The binder covers a largely hydrophobic surface of a MutT/nudix family protein from Bacillales, where the target's C-terminal helix lies beside a sheet of strands and the adjoining loops. The binder is a helical minibinder of 74 residues. Every structure and effect described here is predicted, and none rests on a binding measurement.

Target sequence: MGYCEDLREMIGDSPLIIVRPSVAIINDKGEILLSRNVGGMWTIPGGILQLNESVEGCITRIVFENMGLKIKALKLFGVYSGKELINRVDERYHTVAIGYLCNEYEGEITSGSDQGIEARFFRLNQLPEEIEPFIKNKLIEFKGHLKK

Starting binder: SEEFDRRLAERLIELAEGGNPLLRSLMAANGASTVDELFDLYLSSDDPDFRDEFEGTVAIAAMFDPDLAAILLQ

Here is the predicted structure of the unmutated complex.
Amino acid sequence: MGYCEDLREMIGDSPLIIVRPSVAIINDKGEILLSRNVGGMWTIPGGILQLNESVEGCITRIVFENMGLKIKALKLFGVYSGKELINRVDERYHTVAIGYLCNEYEGEITSGSDQGIEARFFRLNQLPEEIEPFIKNKLIEFKGHLKK
Amino acid sequence: SEEFDRRLAERLIELAEGGNPLLRSLMAANGASTVDELFDLYLSSDDPDFRDEFEGTVAIAAMFDPDLAAILLQ
Repeated sequence: MGYCEDLREMIGDSPLIIVRPSVAIINDKGEILLSRNVGGMWTIPGGILQLNESVEGCITRIVFENMGLKIKALKLFGVYSGKELINRVDERYHTVAIGYLCNEYEGEITSGSDQGIEARFFRLNQLPEEIEPFIKNKLIEFKGHLKK
Repeated sequence: SEEFDRRLAERLIELAEGGNPLLRSLMAANGASTVDELFDLYLSSDDPDFRDEFEGTVAIAAMFDPDLAAILLQ
């Protein structure tokens, strides 16, 4: 039973602030790892922080459980709240994302076809169309400013 | 603008010197010793593959760096 599920049962539809550690994993070809639930949108791997768990511990756990990769090093990249992450409305959840960057890991992706979670490396100029709208919109915006 | 280019170059240099793997991977892929070389190439090159790669790399880096994002969005 997860921390958020326990709280939701106690407070109903009242808003929750959740912490979502996430990690941009880059391979030696400069490709970024994205993940999705099957049928869902691609996003940067991450999960909801649990009680008695460090942010780095959460990332390491999620990436290993869902993708089979053993993180060897993480670099804190930034802390982001609400506005920067969301083009979706969910008044019941307010997310604080804590972003890490990783280029030192072991193993090969073991997810994809068997557990409802898919993970793949993508070239930065060939990101999938089904990427989370927040990410897609931000990339379009940032690229537009670069081209001018 | 020259001011935009200067601020962007300065932040990219800071990120690369700080070990940003996106920028360092881009440098390695293009045989560059500094991110300055990449930015100069971006401003002068019409190679669509390189331009797409540079733009994608910087845009993704900006998602993880509020200072870079602020420079791009001004």

Each round edits the working design, the best binder so far, and is judged against it.

## Round 1: Ser25Ala and Pro66Arg

Binder Ser25 hydrogen-bonds to the backbone of target Gly30, and Pro66 grazes target Tyr80. Predicted affinity after these edits stands above that of the starting binder, so both are kept. Ala25 loses the hydrogen bond, but Arg66 packs on Tyr80 and bonds to the backbone of target Val79, which may more than compensate.

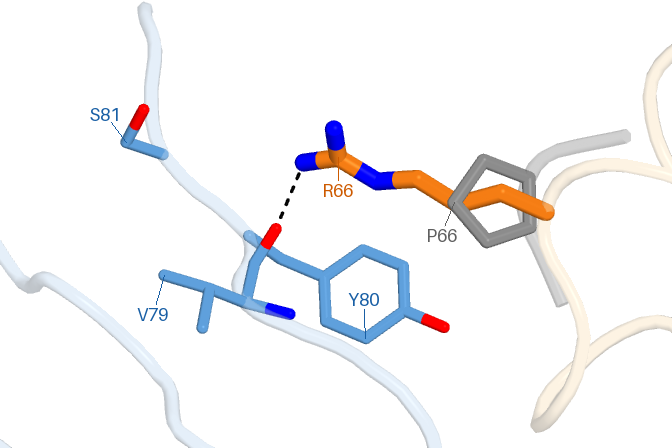
Pro66Arg, with the old side chain in gray, the new one in orange, and target Val79, Tyr80 and Ser81 in blue. Here and below, any dashes link polar atoms that lie close in one sampled model; only those that persist from model to model count as bonds in the text.

## Round 2: Tyr42Phe and Phe64Gln

Binder Tyr42 brushes target Leu146 and Lys147, while Phe64 sits among target Ala24, Ile32, Ile44, Phe77 and Leu101. The variant is predicted to bind far less strongly and is dropped. No reliable pose emerges. Burying a polar amide in that hydrophobic pocket is the likelier cause.

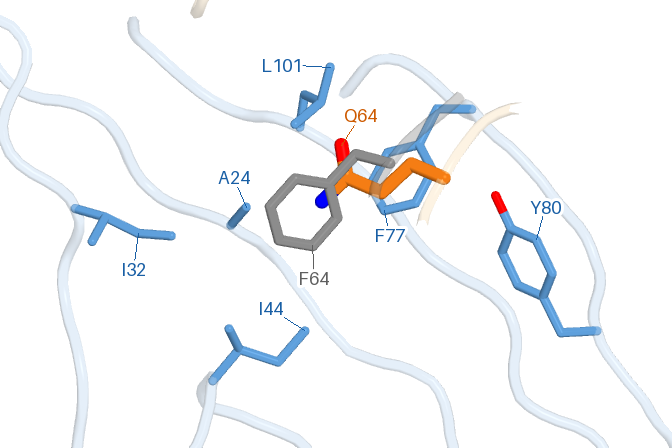
Phe64Gln with target Ala24, Ile32, Ile44, Phe77 and Leu101.

## Round 3: Leu72Gln and Leu73Phe

Both binder leucines pack on target Phe142, with Leu72 also touching Leu146 and Leu73 touching Glu141. The edited binder falls far short of the working design in the model and is discarded. Its placement is uncertain; glutamine may cover the helix poorly, or phenylalanine may crowd it.

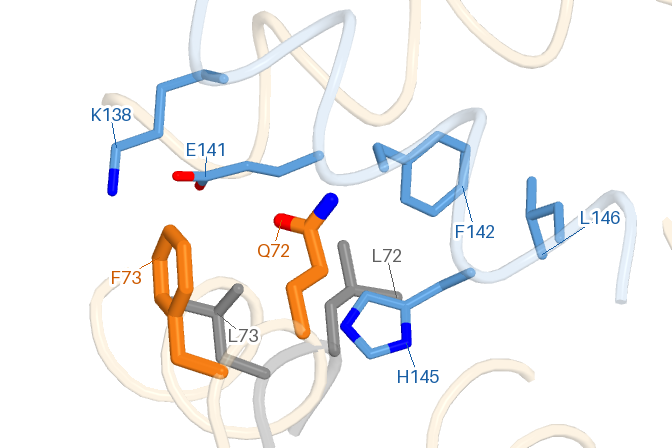
Leu72Gln and Leu73Phe with target Glu141, Phe142, His145 and Leu146.

## Round 4: Ile60Leu and Ala62Val

Binder Ile60 contacts target Leu124 and Leu139, and Ala62 rests on target Phe142. Introducing these edits sharply lowers computed affinity, and neither is kept. The model finds no convincing complex, possibly because valine needs more room than Phe142 leaves.

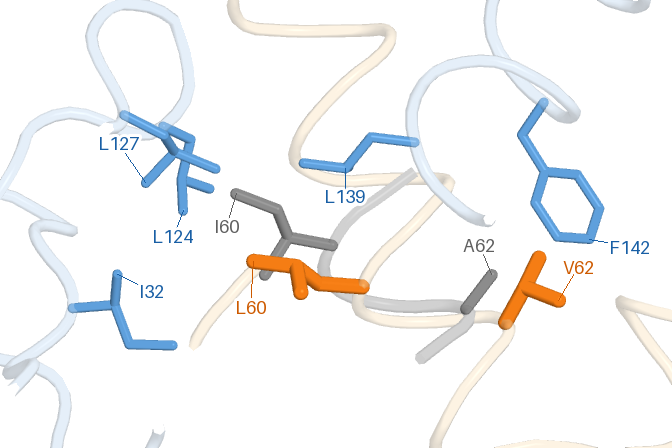
Ile60Leu and Ala62Val with target Leu124, Leu139 and Phe142.

## Round 5: Ala59Ile and Phe64Val

Binder Ala59 lies against target Lys143, and Phe64 fills the pocket on the sheet. Carrying these edits, the modelled complex appears far less stable, so the working design stays. The binder shifts: Ile59 meets target Leu127, Ile131 and Ile135, while Val64 retains only Phe77. An underfilled pocket and extra bulk at 59 could both unseat it.

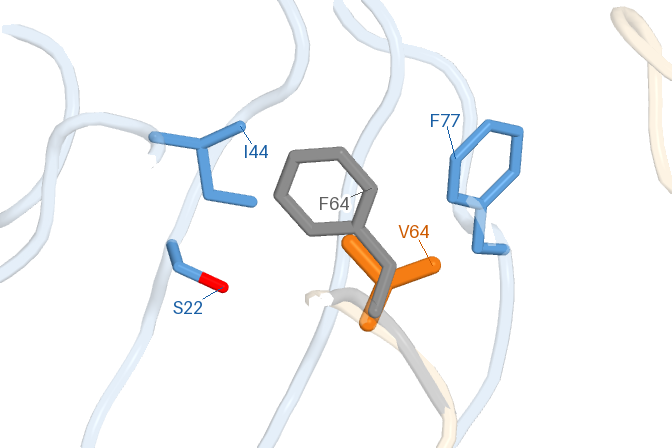
Phe64Val with target Ser22, Ile44 and Phe77, the old binder laid onto the new pose.

## Round 6: Leu22Phe and Leu23Ile

Binder Leu22 packs on target Ile26 and Leu124; Leu23 makes no lasting contact. Expected affinity rises above that of the working design, and both edits carry forward. Phe22 additionally reaches target Ile32 and Leu101, and binder Tyr42 bonds to the backbone of target Leu146. Since Ile23 stays off the interface, the ring's wider coverage probably explains the gain.

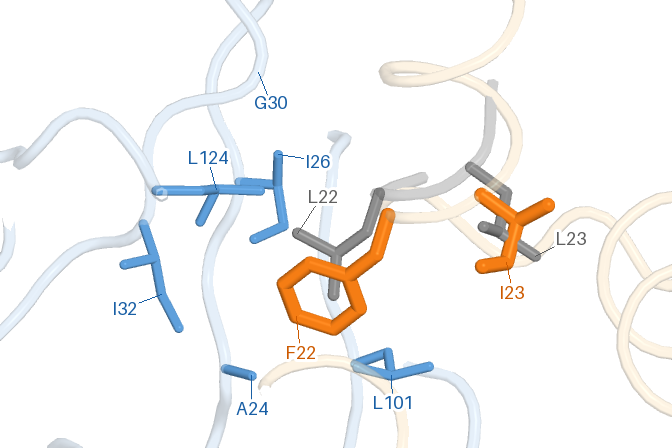
Leu22Phe and Leu23Ile with target Ile26, Ile32, Leu101 and Leu124.

## Round 7: Leu43Asp and Ala62Leu

Binder Leu43 skims target Lys148, and Ala62 packs on target Phe142. Predicted binding is much weaker for this variant, which is set aside. It has no dependable pose. Crowding at 62 is again plausible, though aspartate could also disturb its own helix.

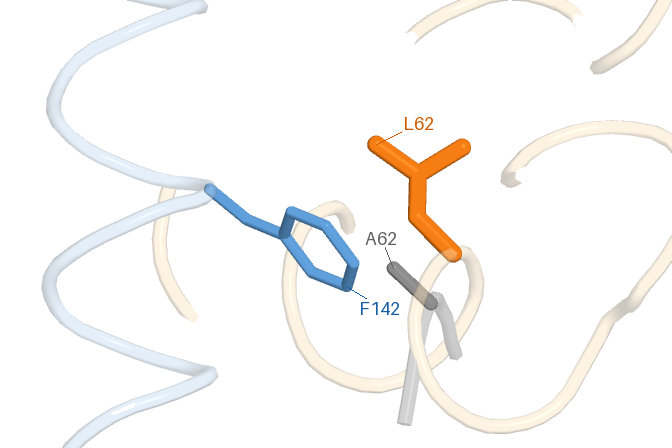
Ala62Leu with target Phe142.

## Round 8: Leu43Ile and Ala69Gln

Binder Leu43 lies at the rim near target Lys148, and Ala69 touches target Phe142. This binder underperforms the working design in the prediction and is not kept. Ile43 makes no steady contact. Gln69 still meets Phe142, but binder Met63 loses target Lys138 and Arg66 loses Tyr80, suggesting that the longer side chain displaces its neighbours.

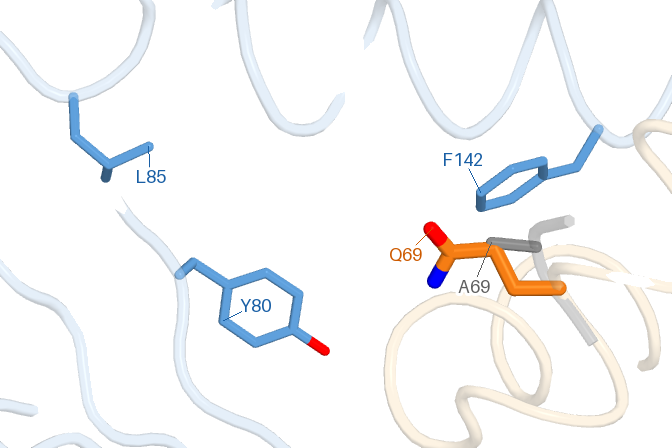
Ala69Gln with target Tyr80, Leu85 and Phe142.

## Round 9: Pro21Met and Ala59Glu

Binder Pro21 packs on target Ile26, while Ala59 lightly touches target Leu139, Phe142, Lys143 and Leu146. The edits greatly reduce predicted affinity and are rejected. No clear binding mode remains. Despite the nearby lysine, glutamate may be too large and charged for this mostly nonpolar spot.

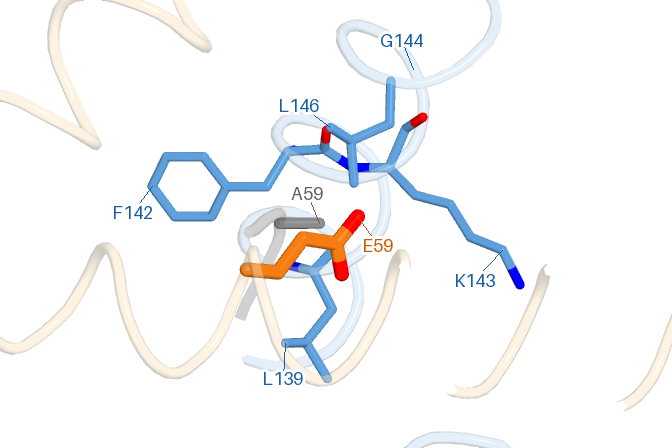
Ala59Glu with target Leu139, Phe142, Lys143 and Leu146.

## Round 10: Ala25Ser and Gly56Pro

Binder Ala25 grazes target Gly30, and Gly56 grazes target Lys143. The computed complex appears less stable, so neither edit stays. Ser25 does not regain its hydrogen bond. Pro56 packs on target Asn125 and Lys143, but proline lacks a backbone NH and may strain the binder's helix.

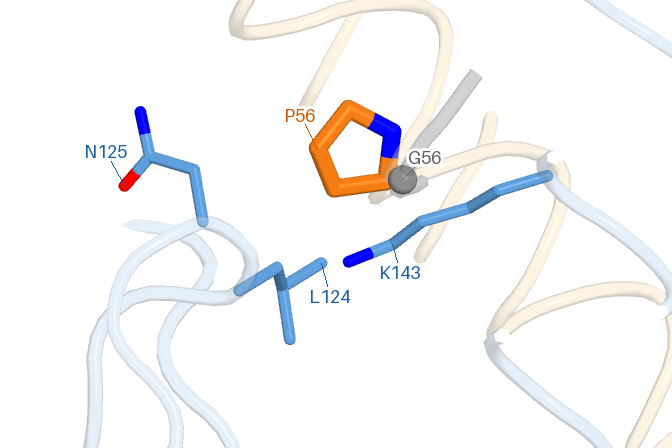
Gly56Pro with target Leu124, Asn125 and Lys143.

## Round 11: Ile60Val and Arg66Pro

Binder Ile60 packs on target Leu124, Leu127 and Leu139. Arg66, besides contacting target Val79 and Tyr80, now forms a salt bridge with Glu84. Modelled affinity stands below that of the working design, which is retained. Val60 keeps only Leu124, and Pro66 only Tyr80. Losing arginine's polar bonds is a plausible cost.

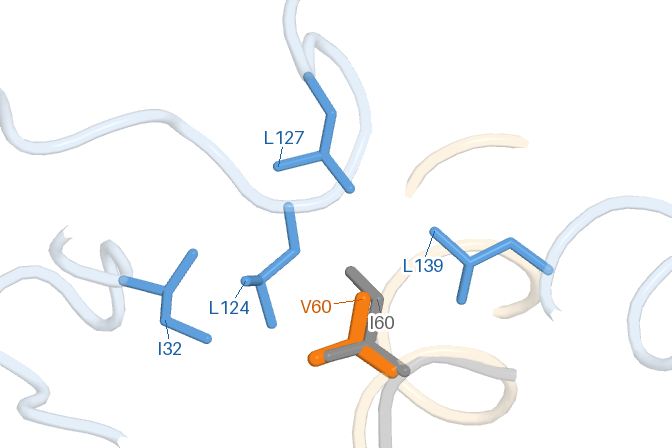
Ile60Val with target Leu124, Leu127 and Leu139.

## Round 12: Pro21Ile and Arg66Ala

Binder Pro21 rests on target Ile26, and Arg66 engages target Val79, Tyr80 and Glu84. The variant is expected to bind far less strongly and is dropped. Ile21 adds target Leu101 and Asn103, but Ala66 loses all steady contact. This again points to arginine's value, although removing Pro21 may also matter.

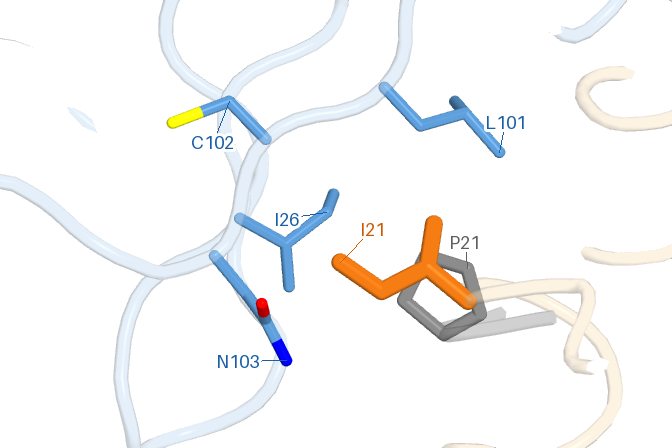
Pro21Ile with target Ile26, Leu101 and Asn103.

## Round 13: Ala62Leu and Ala69Leu

Both binder alanines lie against target Phe142. The binder with two leucines trails the working design by a wide predicted margin and is discarded. It cannot be placed with confidence. Small side chains probably let the binder's helices close around this ring, whereas larger ones hold them away.

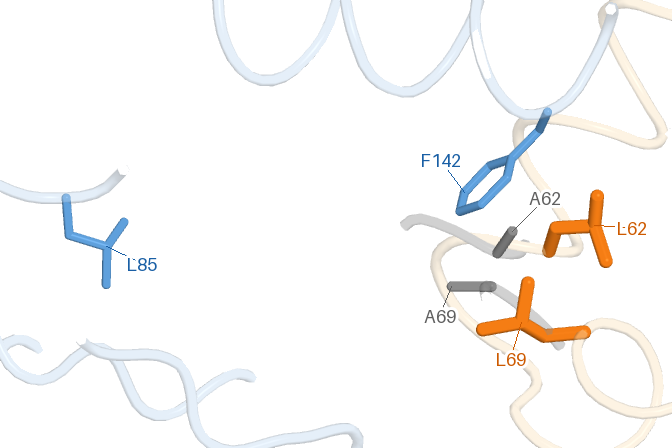
Ala62Leu and Ala69Leu with target Leu85 and Phe142.

## Round 14: Met63Phe and Phe64Gln

Binder Met63 packs on target Leu85, Ile135, Lys138, Leu139 and Phe142, while Phe64 occupies its pocket, which now includes target Ile86. These edits cut computed affinity steeply and are left behind. As before with Gln64, no trustworthy pose forms, so little can be inferred about Phe63.

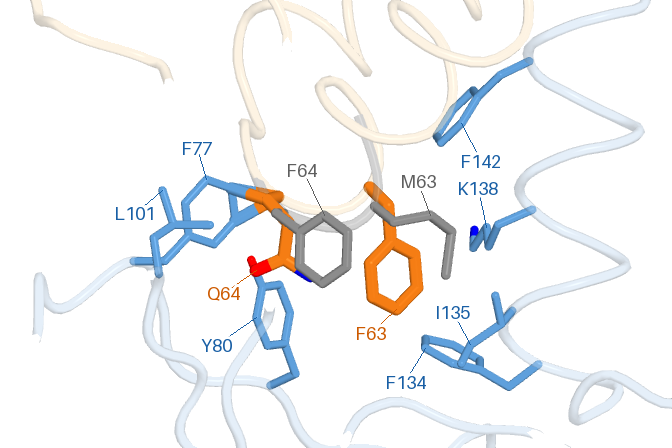
Met63Phe and Phe64Gln with target Phe77, Leu101, Ile135, Lys138 and Phe142.

## Round 15: Glu55Gln and Ile60Phe

Binder Glu55 packs on target Leu146, and Ile60 on target Leu124, Leu127 and Leu139. The modelled complex appears less stable, and the working design stands. Gln55 keeps its contact. Phe60 additionally reaches target Ile32, but binder Phe64 loses that residue, so the rings may compete for space.

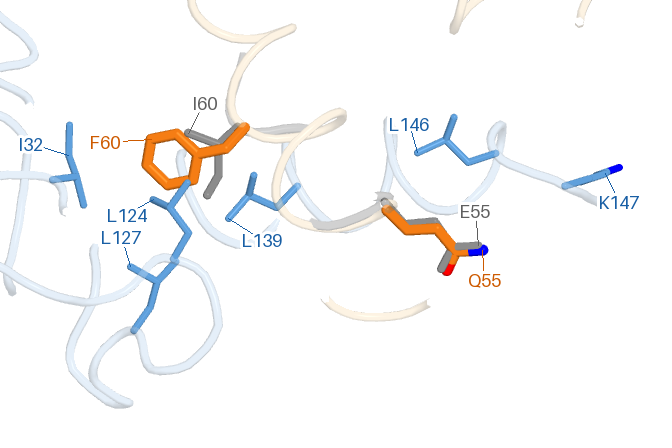
Ile60Phe and Glu55Gln with target Ile32, Leu124, Leu139 and Leu146.

## Round 16: Phe4Gln and Phe22Ala

Binder Phe4 brushes target His145 and Leu146, while Phe22 covers target Ile26, Ile32, Leu101 and Leu124. Predicted affinity drops far below that of the working design, and both edits are rejected. Gln4 makes no lasting contact, Ala22 only skims Ile26 and Leu124, and binder Tyr42 loses its hydrogen bond. Uncovering the hydrophobic patch is probably the main cost.

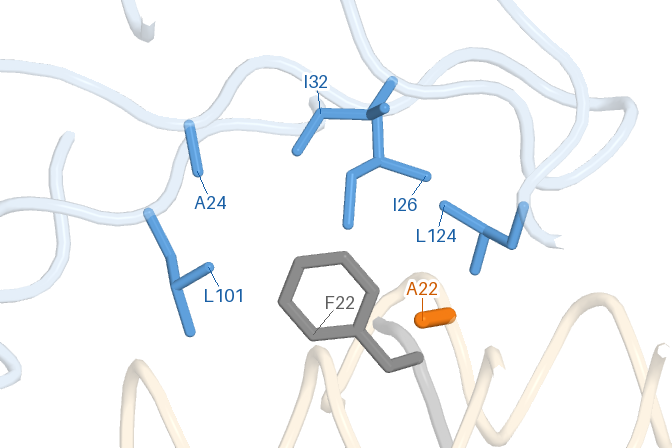
Phe22Ala with target Ile26, Ile32, Leu101 and Leu124.

## Round 17: Ala25Ser and Met63Asn

Binder Ala25 sits near target Gly30, and Met63 lies between target Leu85 and the C-terminal helix. Computed binding is much weaker, so the variant is set aside. Ser25 touches the target only lightly, as does Asn63, which seems too short and polar to replace methionine's packing.

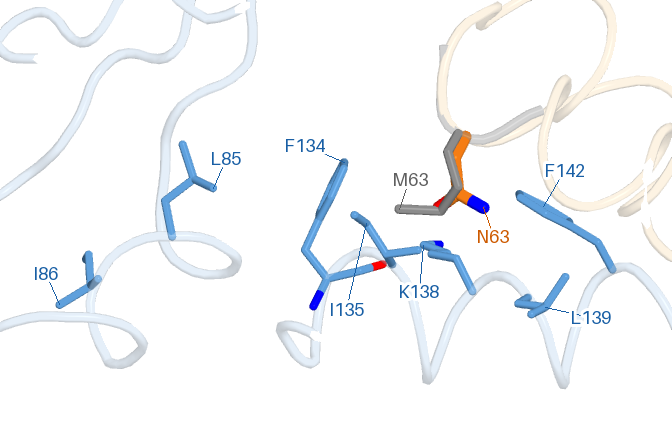
Met63Asn with target Leu85, Ile135, Lys138, Leu139 and Phe142.

## Round 18: Leu8Ile and Phe64Leu

Binder Leu8 grazes target Leu146, and Phe64 fills the sheet pocket. The edited binder greatly underperforms the working design in the prediction and is not kept. Ile8 has no steady contact, and Leu64 holds only target Ala24 and Phe77. Hydrophobicity alone seems insufficient here without the ring's size and shape.

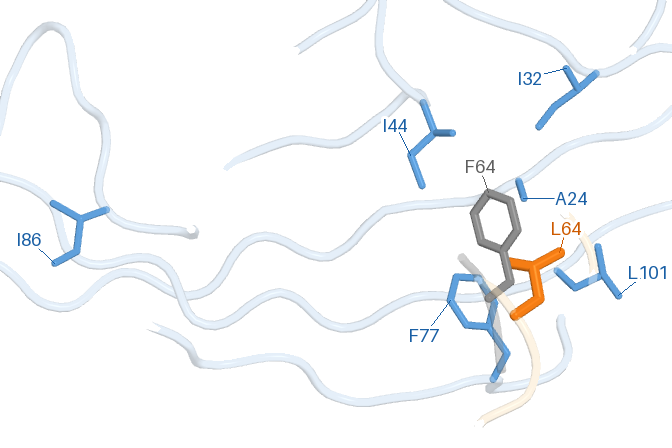
Phe64Leu with target Ala24, Ile32, Ile44, Phe77, Ile86 and Leu101.

## Round 19: Gly56Ala and Ile60Val

Binder Gly56 skims target Lys143, and Ile60 packs on target Leu124, Leu127 and Leu139. Introducing these edits raises predicted affinity, and both are kept. Ala56 packs on target Asn125, which also gains a hydrogen bond from binder Asp52, while Val60 touches only Leu124. Alanine may steady the helix better than glycine or proline. Valine's tolerability here suggests that round 11 suffered mainly from losing Arg66.

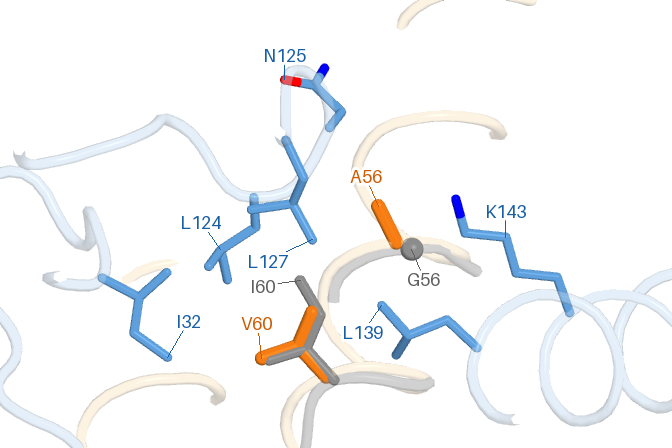
Ile60Val and Gly56Ala with target Leu124, Asn125, Leu127, Leu139 and Lys143.

## What this target wants

The best design carries Leu22Phe, Leu23Ile, Ser25Ala, Gly56Ala, Ile60Val and Pro66Arg. It is predicted to bind far better than the starting binder, with a confidently modelled interface.

Final binder: SEEFDRRLAERLIELAEGGNPFIRALMAANGASTVDELFDLYLSSDDPDFRDEFEATVAVAAMFDRDLAAILLQ

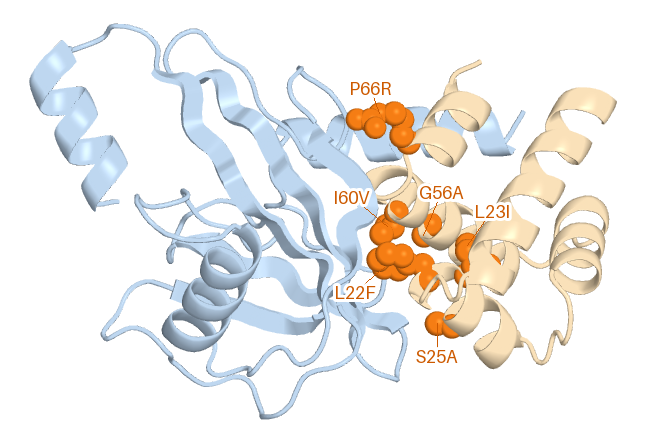
The final complex, with the target in pale blue, the binder in pale orange and the changed side chains as orange spheres.

Because edits came in pairs, individual preferences remain inferences. The predictions favor a hydrophobic core of binder Phe64 in the sheet pocket, Phe22 over target Ile26, Ile32 and Leu124, and Met63 against the C-terminal helix. Around target Phe142, they favor alanines at binder positions 59, 62 and 69, alongside leucines at 72 and 73. At the edges, they favor Arg66 for its bonds to target Val79 and Glu84, Ala56 beside target Asn125, and a modest aliphatic residue at 60. They disfavor smaller or polar replacements in the core, added bulk around Phe142, and proline at binder position 56.